# A nanobody on the helical face of a monooxygenase

The surface this nanobody covered was a mostly hydrophobic patch of short helices and adjoining loops. It belonged to an antibiotic biosynthesis monooxygenase from Paracoccaceae. Every structure and binding outcome here came from a model, and none was measured.

Target sequence: MSTQPATITAEGAGPVLEIVTFRLLDGTDEAAFLTAAAGTEALLRERGSLVRRALVRDADGLWTDVVEWTSIEAAMAAAEAVMSHPDFAPFGAMIDPGTVTMRHAPIRWRMD

Starting nanobody: EVQLVESGGGLVQAGGSLRLSCVASGIDFDLFPGAWYRQPPGNERDWVATIVGDFERFADSVKGRFTVSRDNAKNTLYLQMNSLEPEDTATYYCWDFPNQIWGQGTLVTVSS

Predicted starting complex, target first:
Amino acid sequence: MSTQPATITAEGAGPVLEIVTFRLLDGTDEAAFLTAAAGTEALLRERGSLVRRALVRDADGLWTDVVEWTSIEAAMAAAEAVMSHPDFAPFGAMIDPGTVTMRHAPIRWRMD
Amino acid sequence: EVQLVESGGGLVQAGGSLRLSCVASGIDFDLFPGAWYRQPPGNERDWVATIVGDFERFADSVKGRFTVSRDNAKNTLYLQMNSLEPEDTATYYCWDFPNQIWGQGTLVTVSS
């Protein structure tokens, strides 16, 4: 029986976590923002490579959108398709673009 | 290599107009979400305008005087500034979300 450590995957070959932090433009209604975020769900799921997503906000108003993709290639393809898509625009237009940071990190270990 | 180059700044009399350009090079896709910021002398960088798809947003201080547009064939983002006031004096920057970079800026000076 072969046991393969959960932390050993080929770099760049396995699932990645996309981590995006940002603030909203002043005067943005949170309910409207969440509605716009939900409007992106079908767009993201049609890629076939989405594993999970959570959109969170801390007490100081910093938002974090965390998305797991099956590969870095999937994440990059999704980003390209999403930013030009009409369903993204209502969501993207509420974000203060200069506050956005984005990282992609290969998952080296996780538990469910 | 990805670069953003702003141009079109200069000295202008109050009430005048300028059109700023931001040209992206080293990439094949749009500057989107596209955004303009400005940094008045001795102050923080302030958001001016955003364009995402068909959605445009403006800071209250420039609404009705500035417009934003793009030419995808030229990979260029524009800011049309009309009815300029001395308080519009600043270095103007564009922001490219996919690459998370700023340009070098173009100085606009509005004299009374």

Numbering runs sequentially along each chain, without an antibody scheme. Initially, the binder's CDR2 residues V52 and F55 lay against target A89 and A93, while its P33 and F97 met target M83. Binder Y37 and W95 hydrogen-bonded to the target's D96–G98 stretch, and binder W47 rested on target L25. Each candidate added replacements to the running best and was compared with it.

## CDR2 and the helix beneath it

What T50Y did to predicted binding was reduce it, so the starting design stayed. The threonine had only grazed target P97, and with tyrosine there was no reliable pose. The ring may have been too bulky.

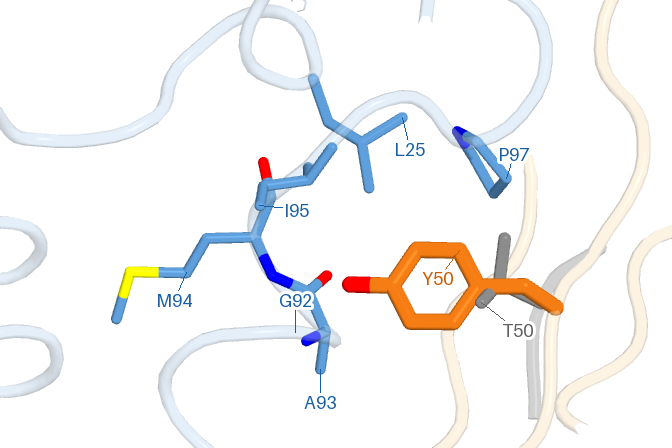
T50Y laid onto the earlier pose near target A93, I95 and P97, with the old side chain gray, the new one orange and target residues blue. Each close-up shows one of several predicted models, with close polar atoms joined by dashes; the text counts only contacts that most of the models share.

For F29R+F55I, modelled binding improved greatly, and this became the running best. Position 29 had no stable target contact in either form. I55 kept the phenylalanine's contacts with target A89, P90 and A93, and binder F32 gained packing on target M83. A smaller hydrophobic group may have let the binder settle, but neither replacement was tested alone.

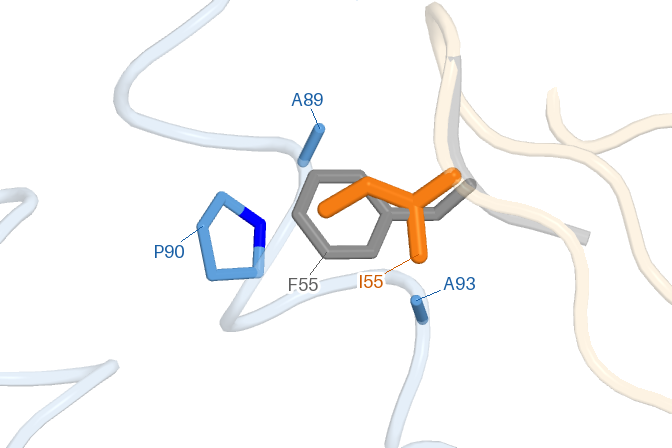
F55I beside target A89, P90 and A93.

With F32H+G53R, the binder was expected to bind worse, and the pair was dropped. H32 hydrogen-bonded to the backbone of target M83 and touched S84, but lost the phenylalanine's contact with target F88. R53, where glycine had skimmed target A89, bonded to the S84 backbone and met P86. The new polar contacts apparently did not repay the cost.

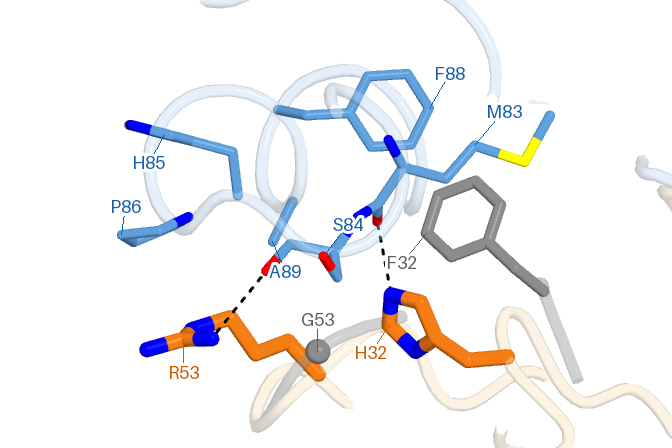
F32H+G53R among target M83, S84, P86 and F88.

R57I was predicted to reduce affinity sharply. The arginine had lain against target L25 and A93 and hydrogen-bonded to the A93 backbone. Isoleucine, shorter and unable to donate that bond, gave no dependable pose.

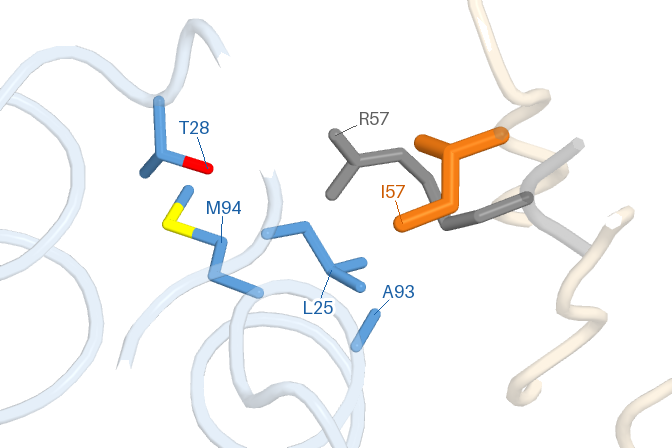
R57I near target L25 and A93.

Computed binding under V52T+W95R was severely impaired. V52 had sat on target A89 and A93, while W95 had covered target P97 and G98 and bonded to the P97 backbone. Both replacements put polar groups into hydrophobic contacts, and either could explain why no convincing pose remained.

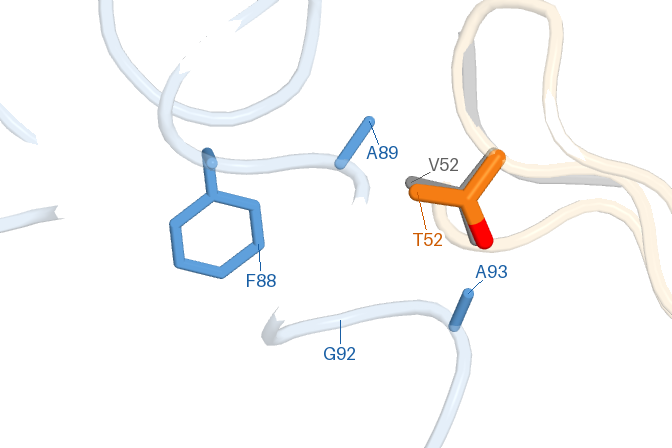
V52T near target F88, A89, G92 and A93.

## CDR3, CDR1 and the patch around target M83

F97L seemed to help modelled binding and joined the running best. Leucine kept the contact with target V100 but gave up target M102. The contacts alone did not explain the gain.

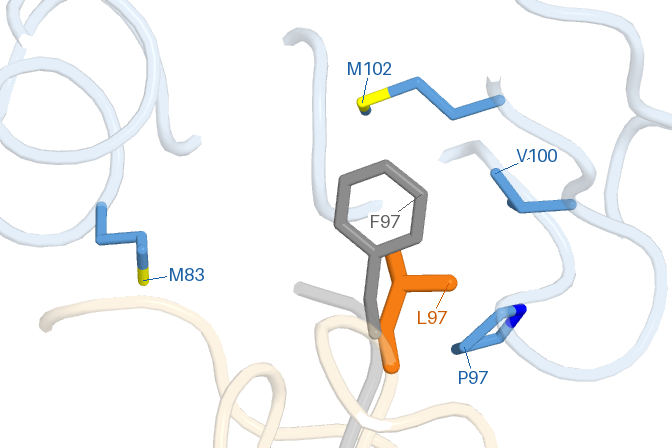
F97L near target V100 and M102.

The predicted effect of F32S was a large loss of binding. The phenylalanine had packed against target M83 and F88, whereas serine made no lasting contact. Binder P33 moved from target P97 to M83, and binder V52 picked up F88, but these shifts apparently could not replace the ring.

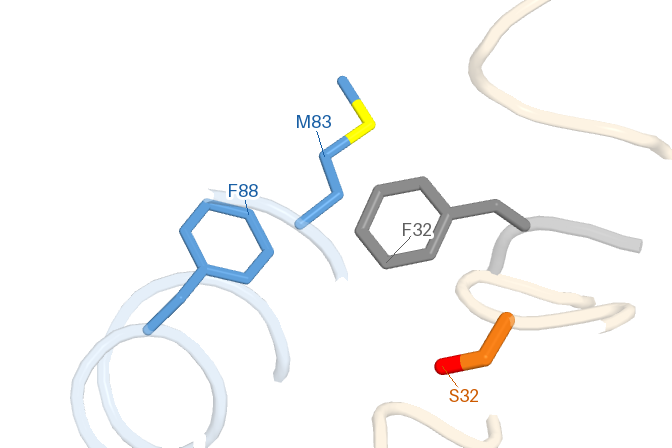
F32S beside target M83 and F88.

For F32L+I55V+P98G, computed binding deteriorated badly. L32 lost target M83 and F88, V55 kept target A89 and A93 but lost P90, and glycine gave up the proline's faint touch on M83. Binder V52 again reached F88. With every side chain trimmed at once, the cause could not be assigned.

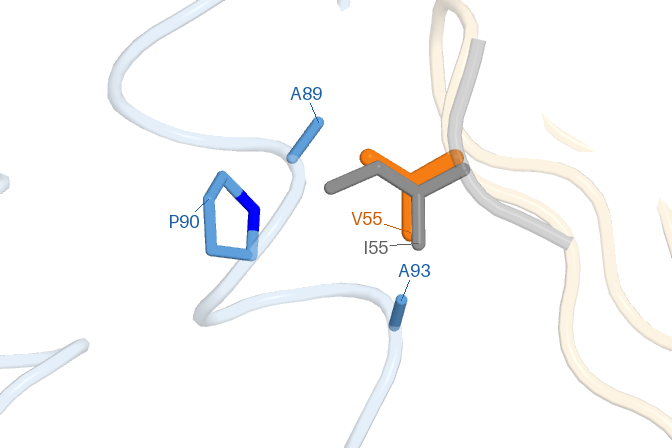
I55V beside target A89, P90 and A93.

Carrying F32L+V52L+L97M, the binder was expected to bind far worse. The pose shifted, and L32 held target M83 but not F88. L52 and M97 lost their predecessors' contacts with target A89, A93 and V100, and binder R57 left A93. Staying hydrophobic was evidently not enough.

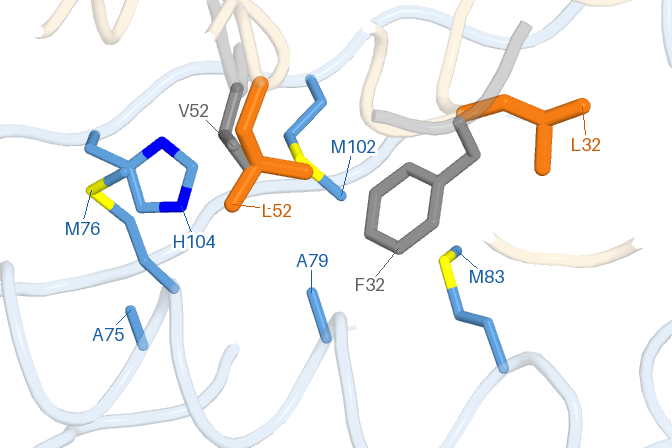
V52L and F32L, with the old binder laid onto the new pose, near target M76, A79, M83 and M102.

F32S+P33W was predicted to lower affinity, though less than F32S alone, and was not kept. S32 traded the ring's packing for a hydrogen bond to the target M83 backbone and contact with S84. Where proline had touched target P97, W33 reached F88, G92 and I95. That broad ring probably recovered part of the lost packing.

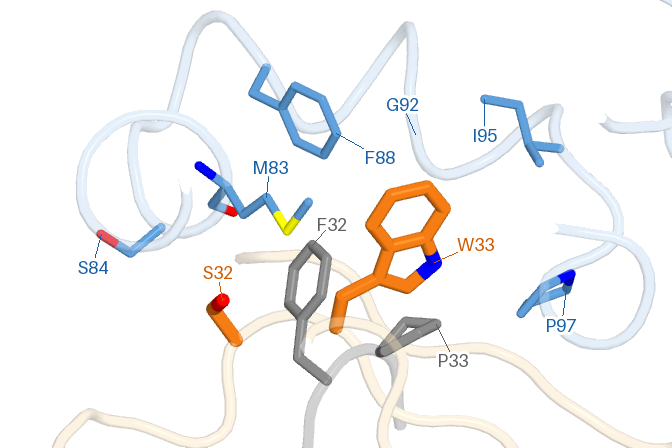
P33W and F32S near target M83, S84, F88, G92 and I95.

Modelled binding under F32M+I55L+L97V was much weaker. M32 only brushed target M83 and S84, L55 kept the isoleucine's contacts, and V97 added target P97 to V100. Binder P33 lost P97, while binder T50 gained it and V52 gained F88. Losing the ring at 32 was a plausible but unisolated cause.

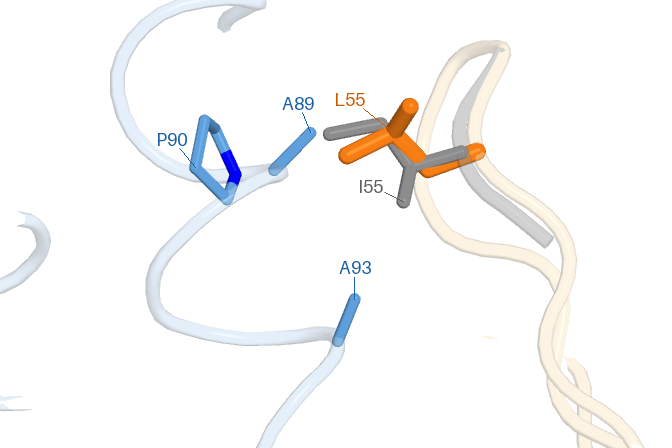
I55L beside target A89, P90 and A93.

P33N appeared to hurt predicted binding badly. Asparagine exchanged packing on target P97 for a hydrogen bond to the M83 backbone. Although binder V52 gained target F88 and binder W102 gained target G98, binder F32 lost M83 and F88, and binder L97 lost V100. A small polar group here seemed to unsettle the surrounding packing.

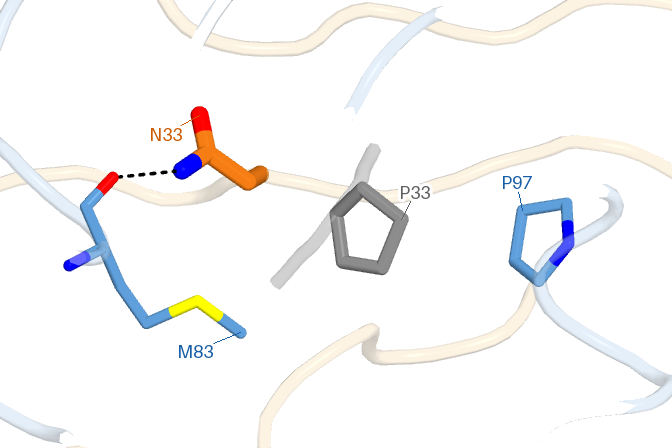
P33N near target M83 and P97.

## The hydrophobic center and its rim

What V52A did to computed binding was cut it drastically. Without the valine's methyl groups over target A89 and A93, no trustworthy pose emerged. Alanine was probably too small to fill the space.

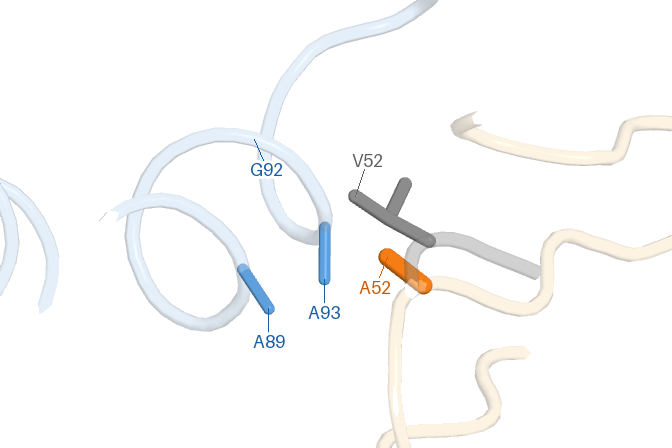
V52A near target A89, G92 and A93.

For F32L+A35L, predicted binding fell steeply, and the model could not place the binder with confidence. The pair removed the ring from target M83 and F88 and enlarged a residue that had just reached target P97. Lost packing, crowding or both could have been responsible.

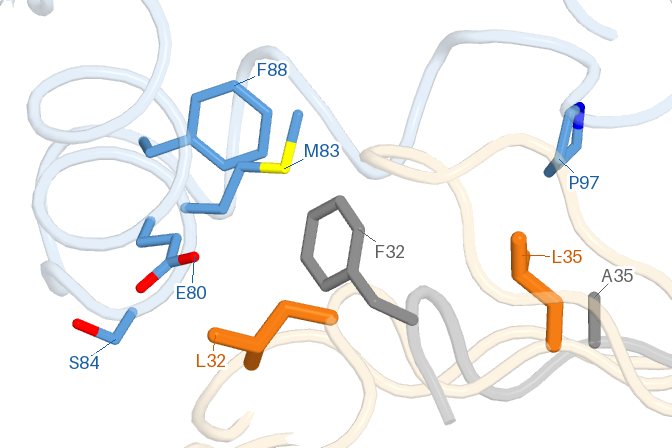
F32L+A35L near target M83, F88 and P97.

With P98K, the binder was expected to bind less well. Lysine replaced a light touch on target M83 with a salt bridge to target E80. Binder V52 gained target F88 and binder W102 gained target G98, but binder F32 lost F88. Exposed salt bridges often yield little, and proline may have helped shape CDR3.

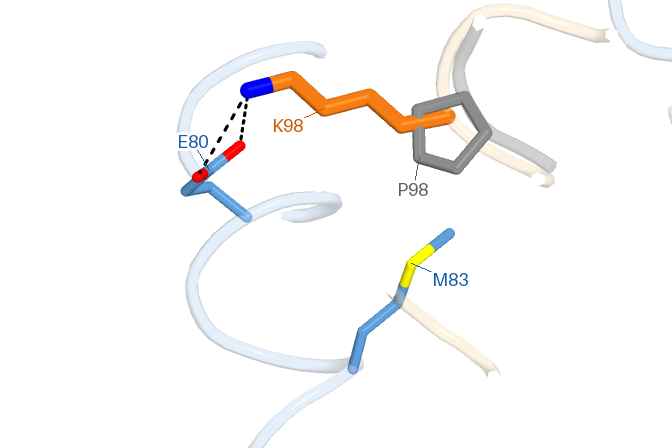
P98K near target E80 and M83.

V52F+I55V+R57K was predicted to weaken affinity greatly. F52 added target F88 and G92 to the valine's contacts, V55 lost target P90, and K57 kept target L25 and A93. Binder F32 lost F88, perhaps displaced by the new ring. Wider contact at 52 did not make this combination better.

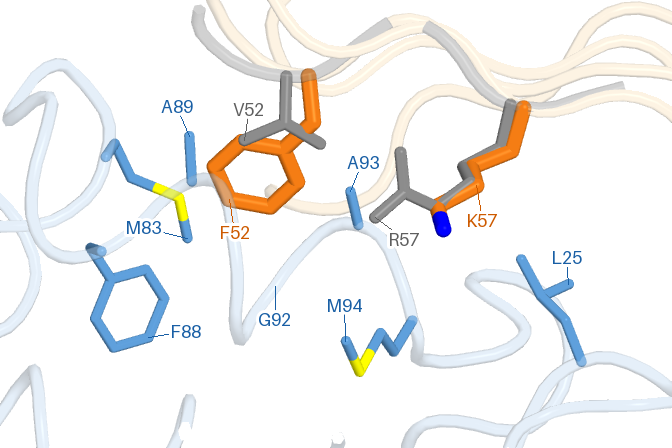
V52F and R57K near target L25, F88, A89, G92 and A93.

Computed binding under P33W+T50Q+I55V was improved, making it the running best. W33 extended the proline's contact with target P97 to M83, F88, G92 and I95. Q50 packed on P97, which threonine had only grazed, and hydrogen-bonded to the backbones of target A93 and I95. V55 gave up target P90. Binder F32 traded F88 for S84 and H85, and binder Y37 gained P97. Tryptophan's breadth and glutamine's flexible polar reach plausibly worked together, though no replacement was isolated here.

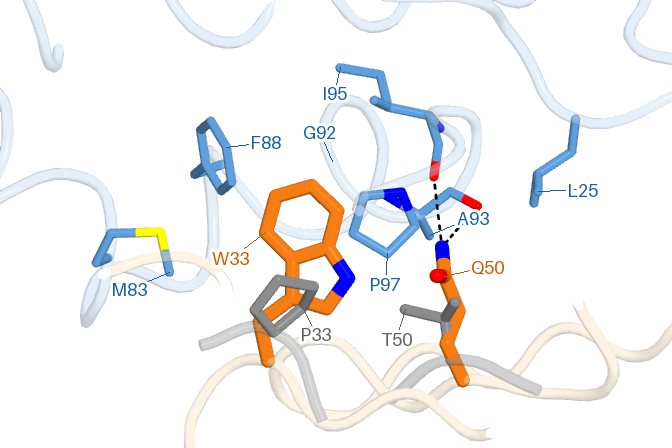
P33W and T50Q near target M83, F88, G92, A93, I95 and P97.

V52G+G53L looked very damaging to modelled binding and left no credible pose. Glycine removed the valine from target F88, A89, G92 and A93, while leucine added bulk where the binder had skimmed A89. The result fitted V52A, although the leucine may also have contributed.

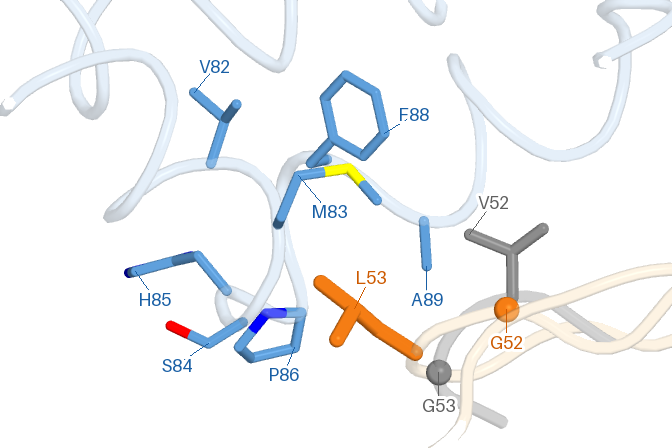
V52G+G53L laid onto the earlier pose near target S84, P86, F88 and A89.

## The whole interface

The best design overall carried F29R+P33W+T50Q+F55V+F97L. It had a confidently modelled interface and was predicted to bind far better than the start.

Final nanobody: EVQLVESGGGLVQAGGSLRLSCVASGIDRDLFWGAWYRQPPGNERDWVAQIVGDVERFADSVKGRFTVSRDNAKNTLYLQMNSLEPEDTATYYCWDLPNQIWGQGTLVTVSS

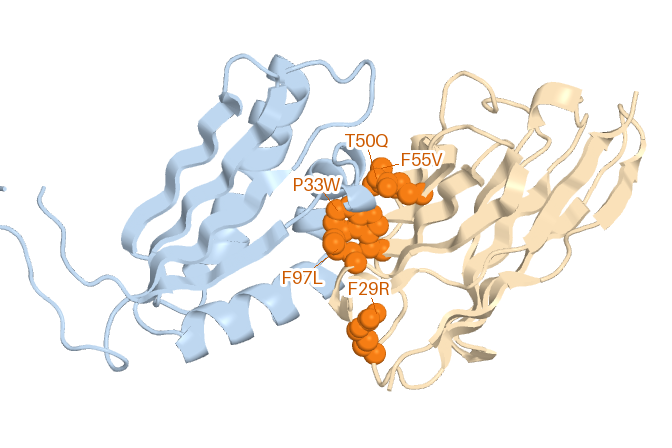
The final complex, with the target pale blue, the binder pale orange and side chains that differ from the start as orange spheres.

For this target, the predictions favored aromatic cover over target M83 and F88, supplied by binder F32 and W33 together. Along the helix at target A89 and A93, they favored valine at binder position 52 and a compact hydrophobic residue at 55. The long arginine at 57 spanned target L25 and A93, and leucine at 97 suited target V100. Polar contacts in the best design went largely to the target's backbone, with binder Q50 reaching A93 and I95, W95 reaching P97, and Y37 reaching G98 as well as bonding to D96.

The predictions argued against shrinking binder V52 or R57, placing tyrosine at 50, or replacing P98 with lysine. Every candidate that replaced F32 or V52 fared worse, though most carried other changes. Above all, they disfavored giving up hydrophobic packing near target M83 for a new hydrogen bond or salt bridge.